The target is a bacterial guanylate cyclase domain-containing protein, or possibly one domain of it.

Target sequence: MTSMNEDIAKNIVFDKLLGENSIPVRLRTKSSFSMGEIKILYHALDFLIDFYQEKTEIPKKLALVFVDVYGAFSFREGMYDKKMLNELEDIGIELQDKATQLLS

Starting nanobody, numbered sequentially along the chain: EVQLVESGGGLVQPGRSLTLSCAASGFTSDIAMAGWYRQAPGKQRELVAAIVEKYTDYADSVKGRFTISRDNAKNSIYLQMNSLRPEDTALYYCAAVEEDDLDEDYWGQGTQVTVSS

The two are predicted to dock like this:
């Protein structure tokens, strides 16, 4: 895959899921994110799944990203409209599936 | 029809600089990921520089000397190559992927860079 390597992929995952300007933080502060970011995040995770496929260890920081990934995209009724809540939950489910693939 | 066209290659002396450009046309969405690759005669093609959103990375052999950038308004990707060395001699390819189809890679035909002592 062009233009993706382990370092870029890890930085994308850390910045989008774990840092101060991560998507979970932006969701809690009502700041914007795009589905383009989500697609790039999925692509970075797919690269890492393949990269670590035959390895028995992963960096602890990468594993930390997934500790509460489903909950990070779950919100109480009223925080967002129902369509958005469903879309966010779908993102959380997809990320959890990719975490399972990465850690298996 | 999607096309990537590289330009800016040439023959230069060691220690000089070149800027490579890659103009993308035919994309229906913005460039999501892009990179520069190079292939010297008898060697495998190698990734030189990559850019995804604001994230960049470089092959160890070019870190500190080469800089990748992009201009979404012009659908263009650039490689600034400073302090060129004879071992940088290669055919340089641009590669890019658009936002709406992250699984489809597009490649240019390449531009030759020759660093001659």
């Amino acid at each position: 895959m062009t233009s993706m390597n382990e370092d870029i992929a890890k930085n994308i995952v850390f910045d989008k899921l774990l840092g101060e300007n991560s998507i979970p933080v932006r969701l809690r502060t009502k700041s914007s994110f795009s589905m383009g970011e989500i697609k790039i995040l999925y692509h970075a995770l797919d690269f890492l799944i393949d990269f670590y496929q035959e390895k028995t260890e992963i960096p602890k920081k990468l594993a930390l990203v997934f500790v509460d990934v489903y909950g990070a995209f779950s919100f109480r009724e009223g925080m967002y409209d129902k369509k958005m809540l469903n879309e966010l939950e779908d993102i959380g489910i997809e990320l959890q599936d990719k975490a399972t693939q990465l850690l298996s | 029809e999607v096309q990537l066209v590289e330009s800016g290659g040439g023959l230069v002396q060691p220690g000089r600089s070149l800027t490579l450009s890659c103009a993308a046309s035919g994309f229906t969405s913005d460039i999501a990921m892009a990179g520069w690759y190079r292939q010297a005669p008898g060697k495998q093609r190698e990734l030189v520089a990559a850019i995804v959103e604001k994230y960049t990375d470089y092959a160890d052999s070019v870190k500190g000397r080469f800089t990748i950038s992009r201009d979404n308004a012009k659908n263009s990707i650039y490689l600034q190559m400073n302090s060129l060395r004879p071992e940088d001699t290669a055919l340089y390819y641009c590669a890019a992927v658009e936002e709406d189809d992250l699984d489809e890679d597009y490649w240019g035909q390449g531009t030759q860079v020759t660093v001659s002592s």

All structures and binding outcomes here are computed predictions, and none comes from an experiment.

The first mutant changes G to I at position 35 in CDR1 and T to E at position 56 in CDR2, and it is predicted to bind far worse than the starting nanobody. Originally, the backbone of G35 hydrogen-bonds to target S3, while T56 only grazes target I8. The mutant cannot be placed reliably on the target, so there are no new contacts to compare. Isoleucine may crowd a spot where glycine allows a close approach, but the glutamate could also contribute.

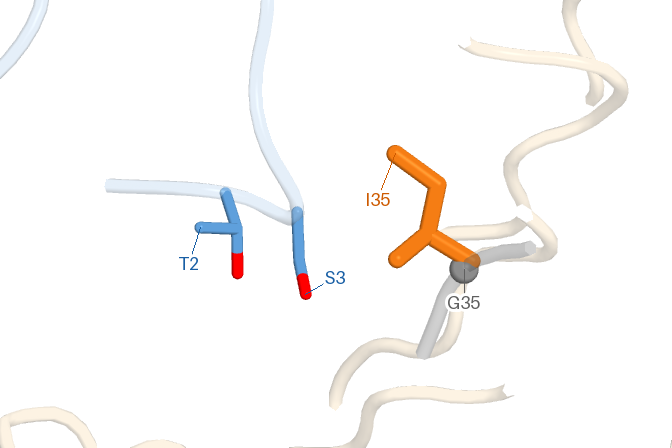
G to I at position 35 beside target T2 and S3, with the old side chain in gray, the new one in orange and target residues in blue. In every panel, a dashed line is a polar contact in that particular model; the discussion ignores those that don't recur across predictions.

Again from the starting sequence, Y to F at position 55 and T to S at position 56 are predicted to boost binding. F55 keeps the ring's contacts with target I8, N11, I12 and D15, giving up the hydroxyl's hydrogen bond to D15. Binder K54 now forms a salt bridge with that aspartate, although binder E53 also ends up near its negative charge. Position 56 stays peripheral. One reading is that the ring supplies the useful packing, while target D15 is better served by a charged partner. This mutant becomes the current lead.

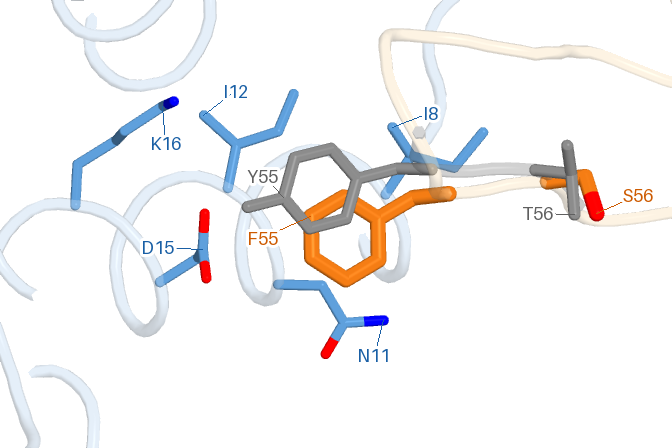
Y to F at position 55 and T to S at position 56, with target I8, N11, I12, D15 and K16.

In CDR3, V to T at position 97 and E to V at position 99 give what is expected to be a stronger binder. Neither old residue has a stable contact, whereas T97 rests against target M1 and V99 against target G36 and I40. Binder D100 also gains a salt bridge to target K39, and binder A32 reaches target I40. A glycine in a helix leaves a shallow hollow, and with isoleucine beside it, this one plausibly suits a compact hydrophobic residue. Both mutations are carried forward.

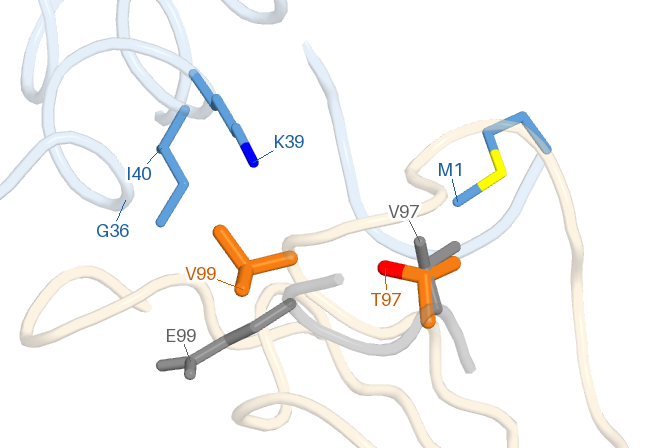
E to V at position 99 and V to T at position 97, with target M1, G36, K39 and I40.

With D to T at position 57 and V to R at position 99, the predicted effect is strongly negative. T57 preserves the hydrogen bond to target N5 and the contact with I8, and it removes a negative charge near target D7, which looks harmless. R99, however, loses target I40 and only skims G36 and K39. The lost hydrophobic fit is the likelier cause, perhaps made worse by a positive charge near the target's lysine.

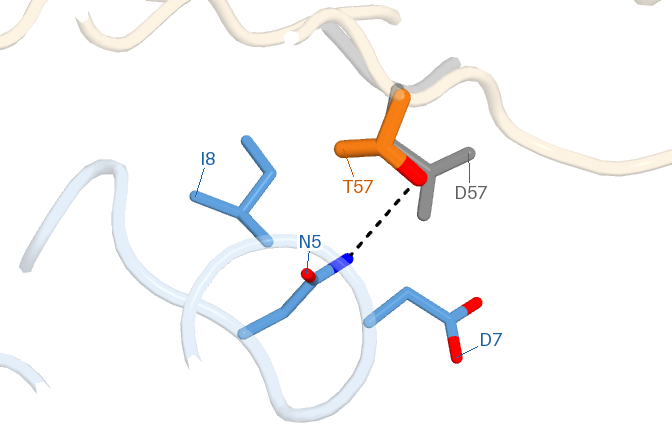
D to T at position 57, near target N5, D7 and I8.

The next mutant combines M to S at position 33, E to Y at position 53 and A to L at position 95, and is predicted to bind worse. M33 spans target M1, M4 and H43, of which serine retains only M1. Y53 hydrogen-bonds to target D15 and K16, but gives up the glutamate's salt bridge to K16 and its contact with I40. L95 sits more firmly against target T2, yet the backbone bonds from binder A34 and G35 to target S3 disappear. The new contacts apparently do not cover these losses.

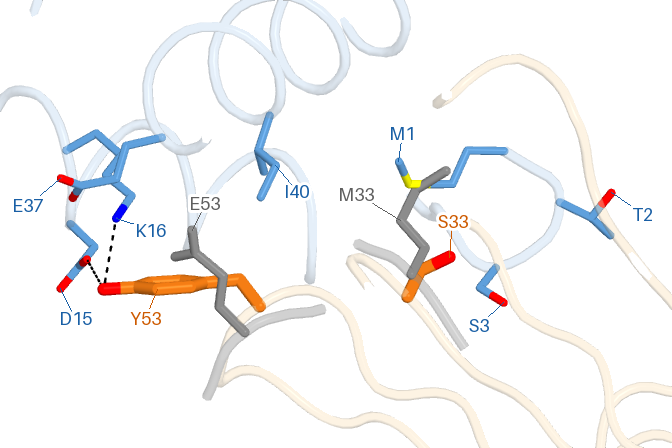
E to Y at position 53 and M to S at position 33, with target residues including M1, S3, D15, K16 and I40.

Changing F back to Y at position 55, along with D to N at position 57, is predicted to diminish binding. Tyrosine recovers its hydrogen bond to target D15, and N57 still engages target N5 and I8. The one visible loss is the backbone bond from binder G35 to target S3, so the local contacts explain little. An added hydrogen bond need not be a net gain, since both partners must give up water to make it.

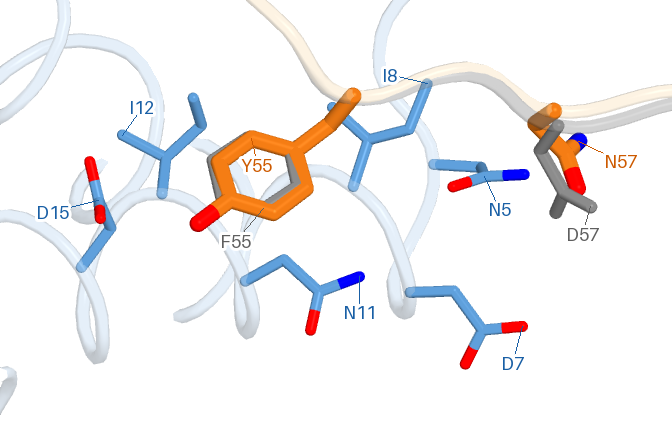
F to Y at position 55 and D to N at position 57, along target N5, D7, I8, N11, I12 and D15.

A weaker binder is also expected from A to L at position 34, D to E at position 100 and L to Q at position 102. L34 loses the backbone bond to target S3, and binder M33 and T97 both let go of target M1. E100 maintains the salt bridge to target K39, while Q102 stays against target H43 and trades its packing with K39 for a bond to that residue's backbone. Extra bulk at 34 and lost hydrophobic surface at 102 are both plausible costs.

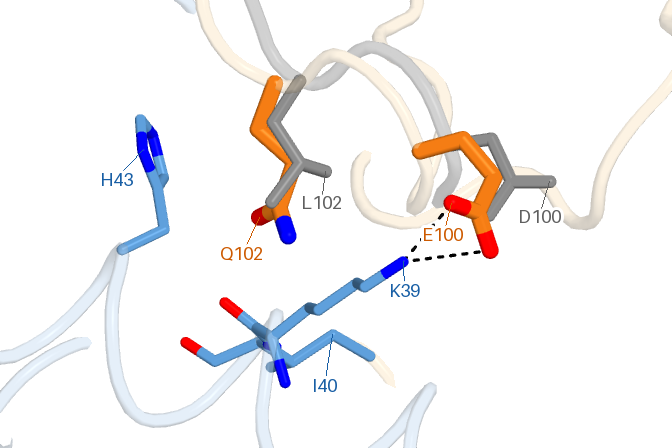
L to Q at position 102 and D to E at position 100, facing target K39, I40 and H43.

For M to Y at position 33 with D to I at position 105, the predicted effect is negative. Y33 keeps target M4 and H43 and adds a hydrogen bond to the histidine, but no longer reaches M1. I105 loses the aspartate's contact with target M1 and its hydrogen bond to T2. Both backbone bonds to target S3 also go, which suggests that a rigid ring fits this area less well than flexible methionine.

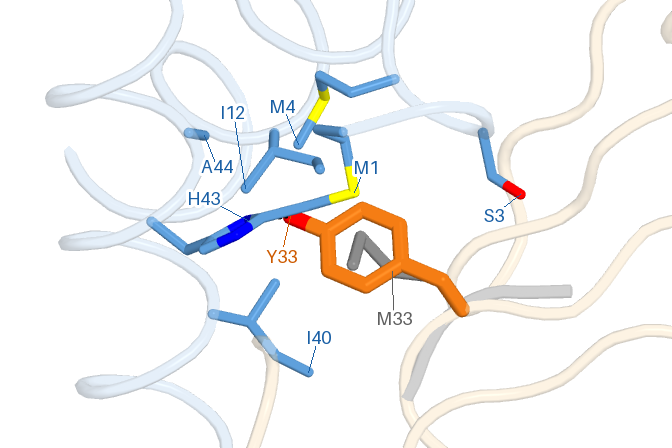
M to Y at position 33, among target residues including M1, S3, M4 and H43.

The mutant carrying I to A at position 51 and L to R at position 102 is predicted to bind worse. R102 holds on to target H43 and finds a salt bridge with target D46, but it leaves K39 and approaches the positive charge of target K98. Binder V99 also slips off target G36. Position 51 has little contact in either form, so any cost there may come from weaker support for CDR2 within the nanobody.

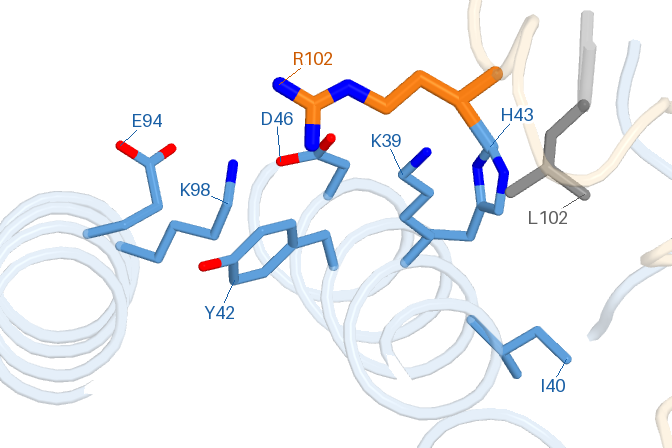
L to R at position 102, with target residues including K39, H43, D46 and K98.

Next, G to T at position 35 and D to Y at position 57 are predicted to diminish binding. The nanobody settles in a different orientation. Y57 leaves target N5 and I8 for N11 and D15, binder positions 34 and 35 lose their backbone bonds to target S3, and binder M33 comes away from target M1 and H43. The larger side chains seem to find new partners at the expense of the established fit.

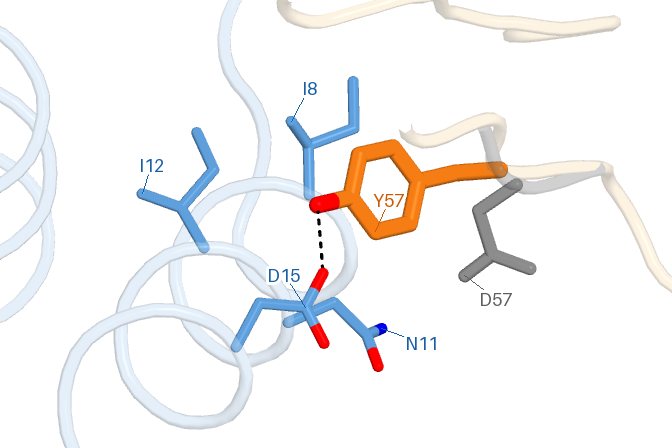
D to Y at position 57 near target I8, N11, I12 and D15, with the old binder laid onto the new pose.

Swapping D to S at both positions 100 and 105 leaves predicted binding essentially unchanged. The salt bridge to target K39 and the hydrogen bond to target T2 both vanish, as does the contact between binder V99 and target I40, while binder W107 picks up target M1. Those two polar links may be worth little, as is common where water competes for them. With no clear gain, the current lead stays.

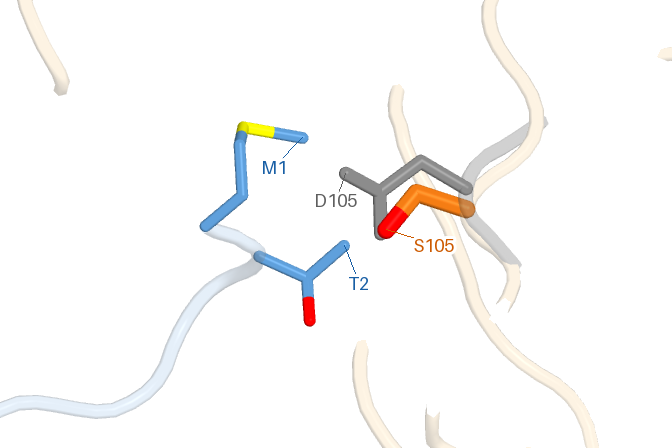
D to S at position 105, beside target M1 and T2.

The combination of A to G at position 32, K to R at position 54 and D to T at position 105 is predicted to bind better. The contacts do not show why. G32 loses target I40, T105 retains only a glancing contact with target T2, and R54 bridges to target D15 just as lysine does. Arginine's broad charged group may pair better with the carboxylate, but the credit cannot be assigned. All three mutations enter the current lead.

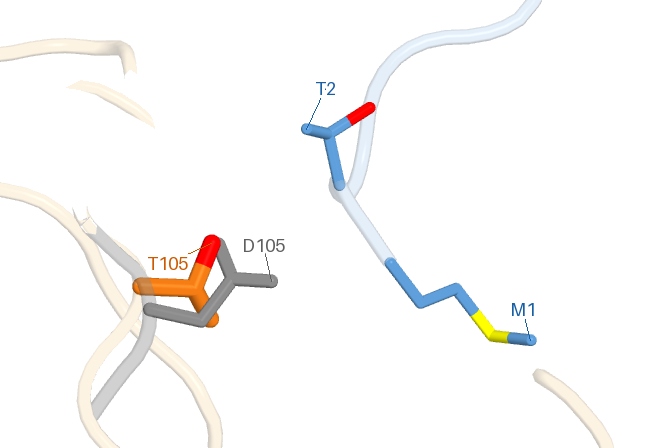
D to T at position 105, beside target M1 and T2.

On this background, G to T at position 35 with D to T at position 103 has a roughly neutral predicted effect. T35 makes a hydrogen bond to target S3, and position 103 gives up only a faint contact with target H43. Glycine is therefore not indispensable at 35, which hints that Y57 is the larger problem in the earlier T35 mutant, although the backgrounds differ. Neither mutation is kept.

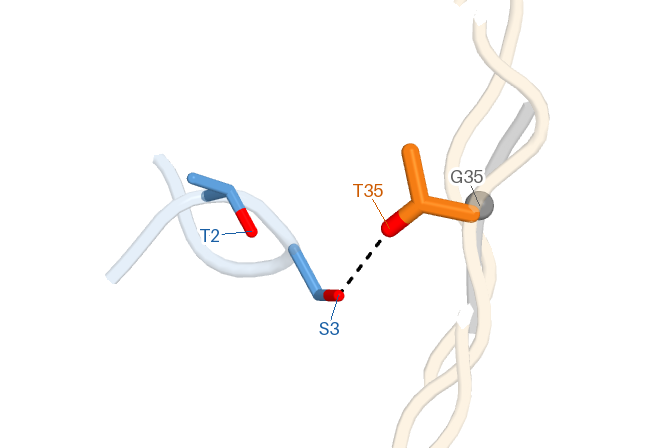
G to T at position 35, next to target T2 and S3.

A much weaker binder is expected from D to N at position 57, V to E at position 99 and L to F at position 102. N57 keeps target N5 and I8, and F102 meets target K39, I40 and H43 as leucine does. E99 stays by target G36 but loses I40. A carboxylate on this nonpolar patch is the most obvious suspect, though having the same neighbors does not prove that the other two residues fit equally well.

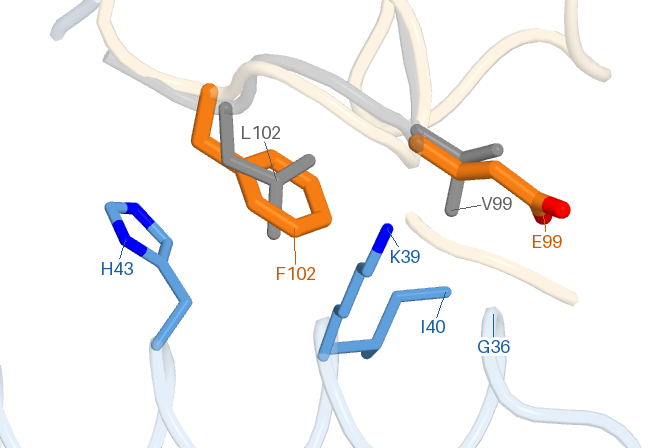
L to F at position 102 and V to E at position 99, with target G36, K39, I40 and H43.

The predicted effect of A to N at position 34 plus V to T at position 99 is negative. N34 loses the backbone bond to target S3, and T99 keeps target I40 but not G36. Threonine is close to valine in shape, with a hydroxyl replacing a methyl, so this is consistent with a preference for nonpolar surface at 99. The change at 34 could equally account for it.

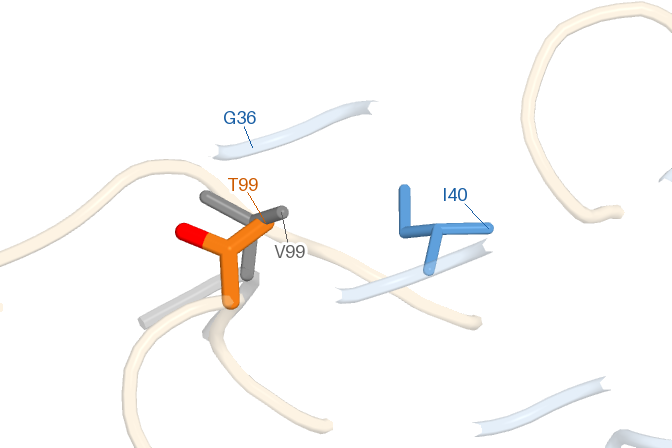
V to T at position 99, against target G36 and I40.

Together, V to I at position 52, R to K at position 54 and F to Y at position 55 are predicted to diminish binding. I52 keeps target I12 but exchanges I8 for I40. Y55 hydrogen-bonds to target D15, while K54 makes no lasting contact, so the salt bridge is gone. Both backbone bonds to target S3 are lost too. Each swap is conservative, but in combination they appear to unsettle a close fit.

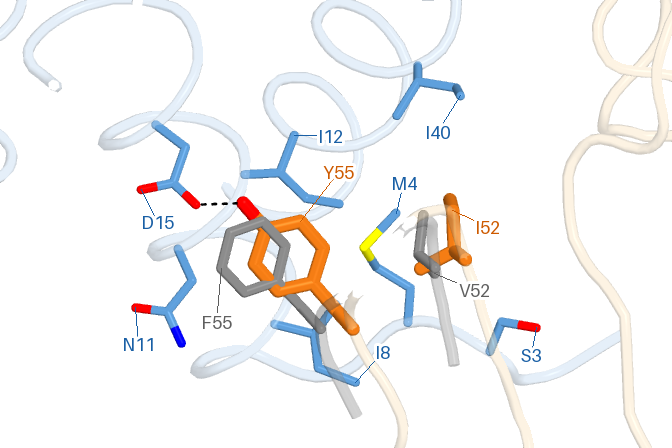
F to Y at position 55 and V to I at position 52, with target residues including I8, I12, D15 and I40.

The mutant with G to R at position 35, V to W at position 99 and T to F at position 105 is predicted to bind far worse. W99 covers target G36, E37 and I40, but R35 only brushes target N5 and F105 finds no regular partner. The whole nanobody moves, losing its backbone bonds to target S3 and the bond from binder Y37 to the backbone of target T2. This much added bulk probably cannot fit in the original orientation.

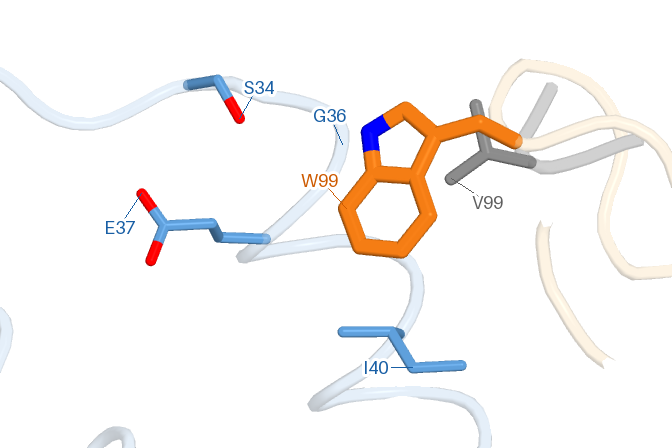
V to W at position 99, with target S34, G36, E37 and I40.

Pairing A to V at position 50 with F to L at position 55 has a large negative predicted effect. V50 still lies against target S3, but binder A34 and G35 lose their backbone bonds to it, possibly because valine pushes the serine away. L55 keeps target N11 and I12 and no longer reaches D15. Crowding at 50, loss of the flat ring at 55, or both could be responsible.

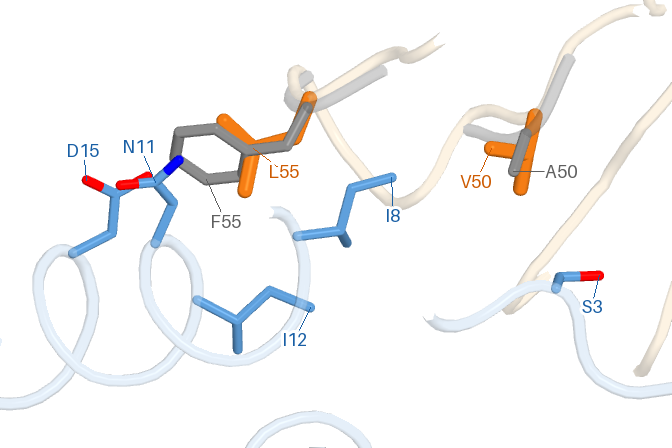
F to L at position 55 and A to V at position 50, with target S3, I8, N11, I12 and D15.

The best design overall is the current lead, which is predicted to bind far better than the starting nanobody and has a confidently modelled interface. It carries A to G at position 32, K to R at 54, Y to F at 55, T to S at 56, V to T at 97, E to V at 99 and D to T at 105.

Final sequence: EVQLVESGGGLVQPGRSLTLSCAASGFTSDIGMAGWYRQAPGKQRELVAAIVERFSDYADSVKGRFTISRDNAKNSIYLQMNSLRPEDTALYYCAATEVDDLDETYWGQGTQVTVSS

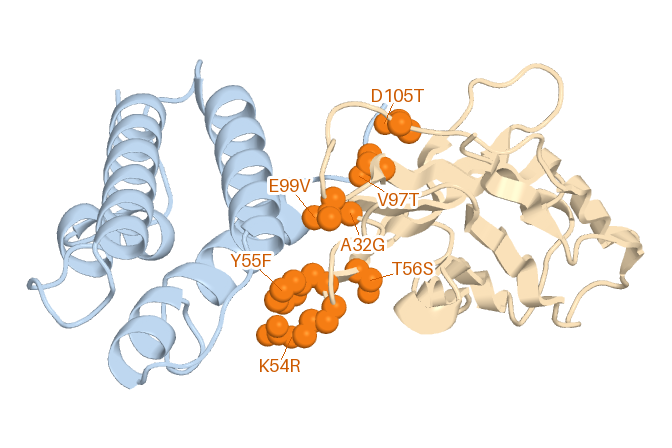
The whole final complex, with the target in pale blue, the binder in pale orange and the side chains that differ from the start as orange spheres.

Every mutant changes several residues, so preferences at single positions are inferences. Around the target's N-terminus, the predictions favor small binder residues at 34, 35 and 50, leaving room for backbone hydrogen bonds to target S3, though threonine can be tolerated at 35. Nearby, they favor the binder's flexible M33 against target M4 and H43.

In CDR2, the favored arrangement is V52 against target I8 and I12, with phenylalanine at 55 lying across target N11, I12 and D15. Binder E53 and R54 pair with target K16 and D15 respectively, and binder D57 bonds to target N5. In CDR3, the predictions favor a compact, nonpolar valine at 99 over target G36 and I40, and leucine at 102 along target K39, I40 and H43. The acidic side chains at binder positions 100, 103 and 105 appear dispensable.

The predictions argue against bulk around target S3, against charged, polar or oversized replacements at binder positions 99 and 102, and against adding a hydrogen bond or salt bridge at the cost of the existing fit.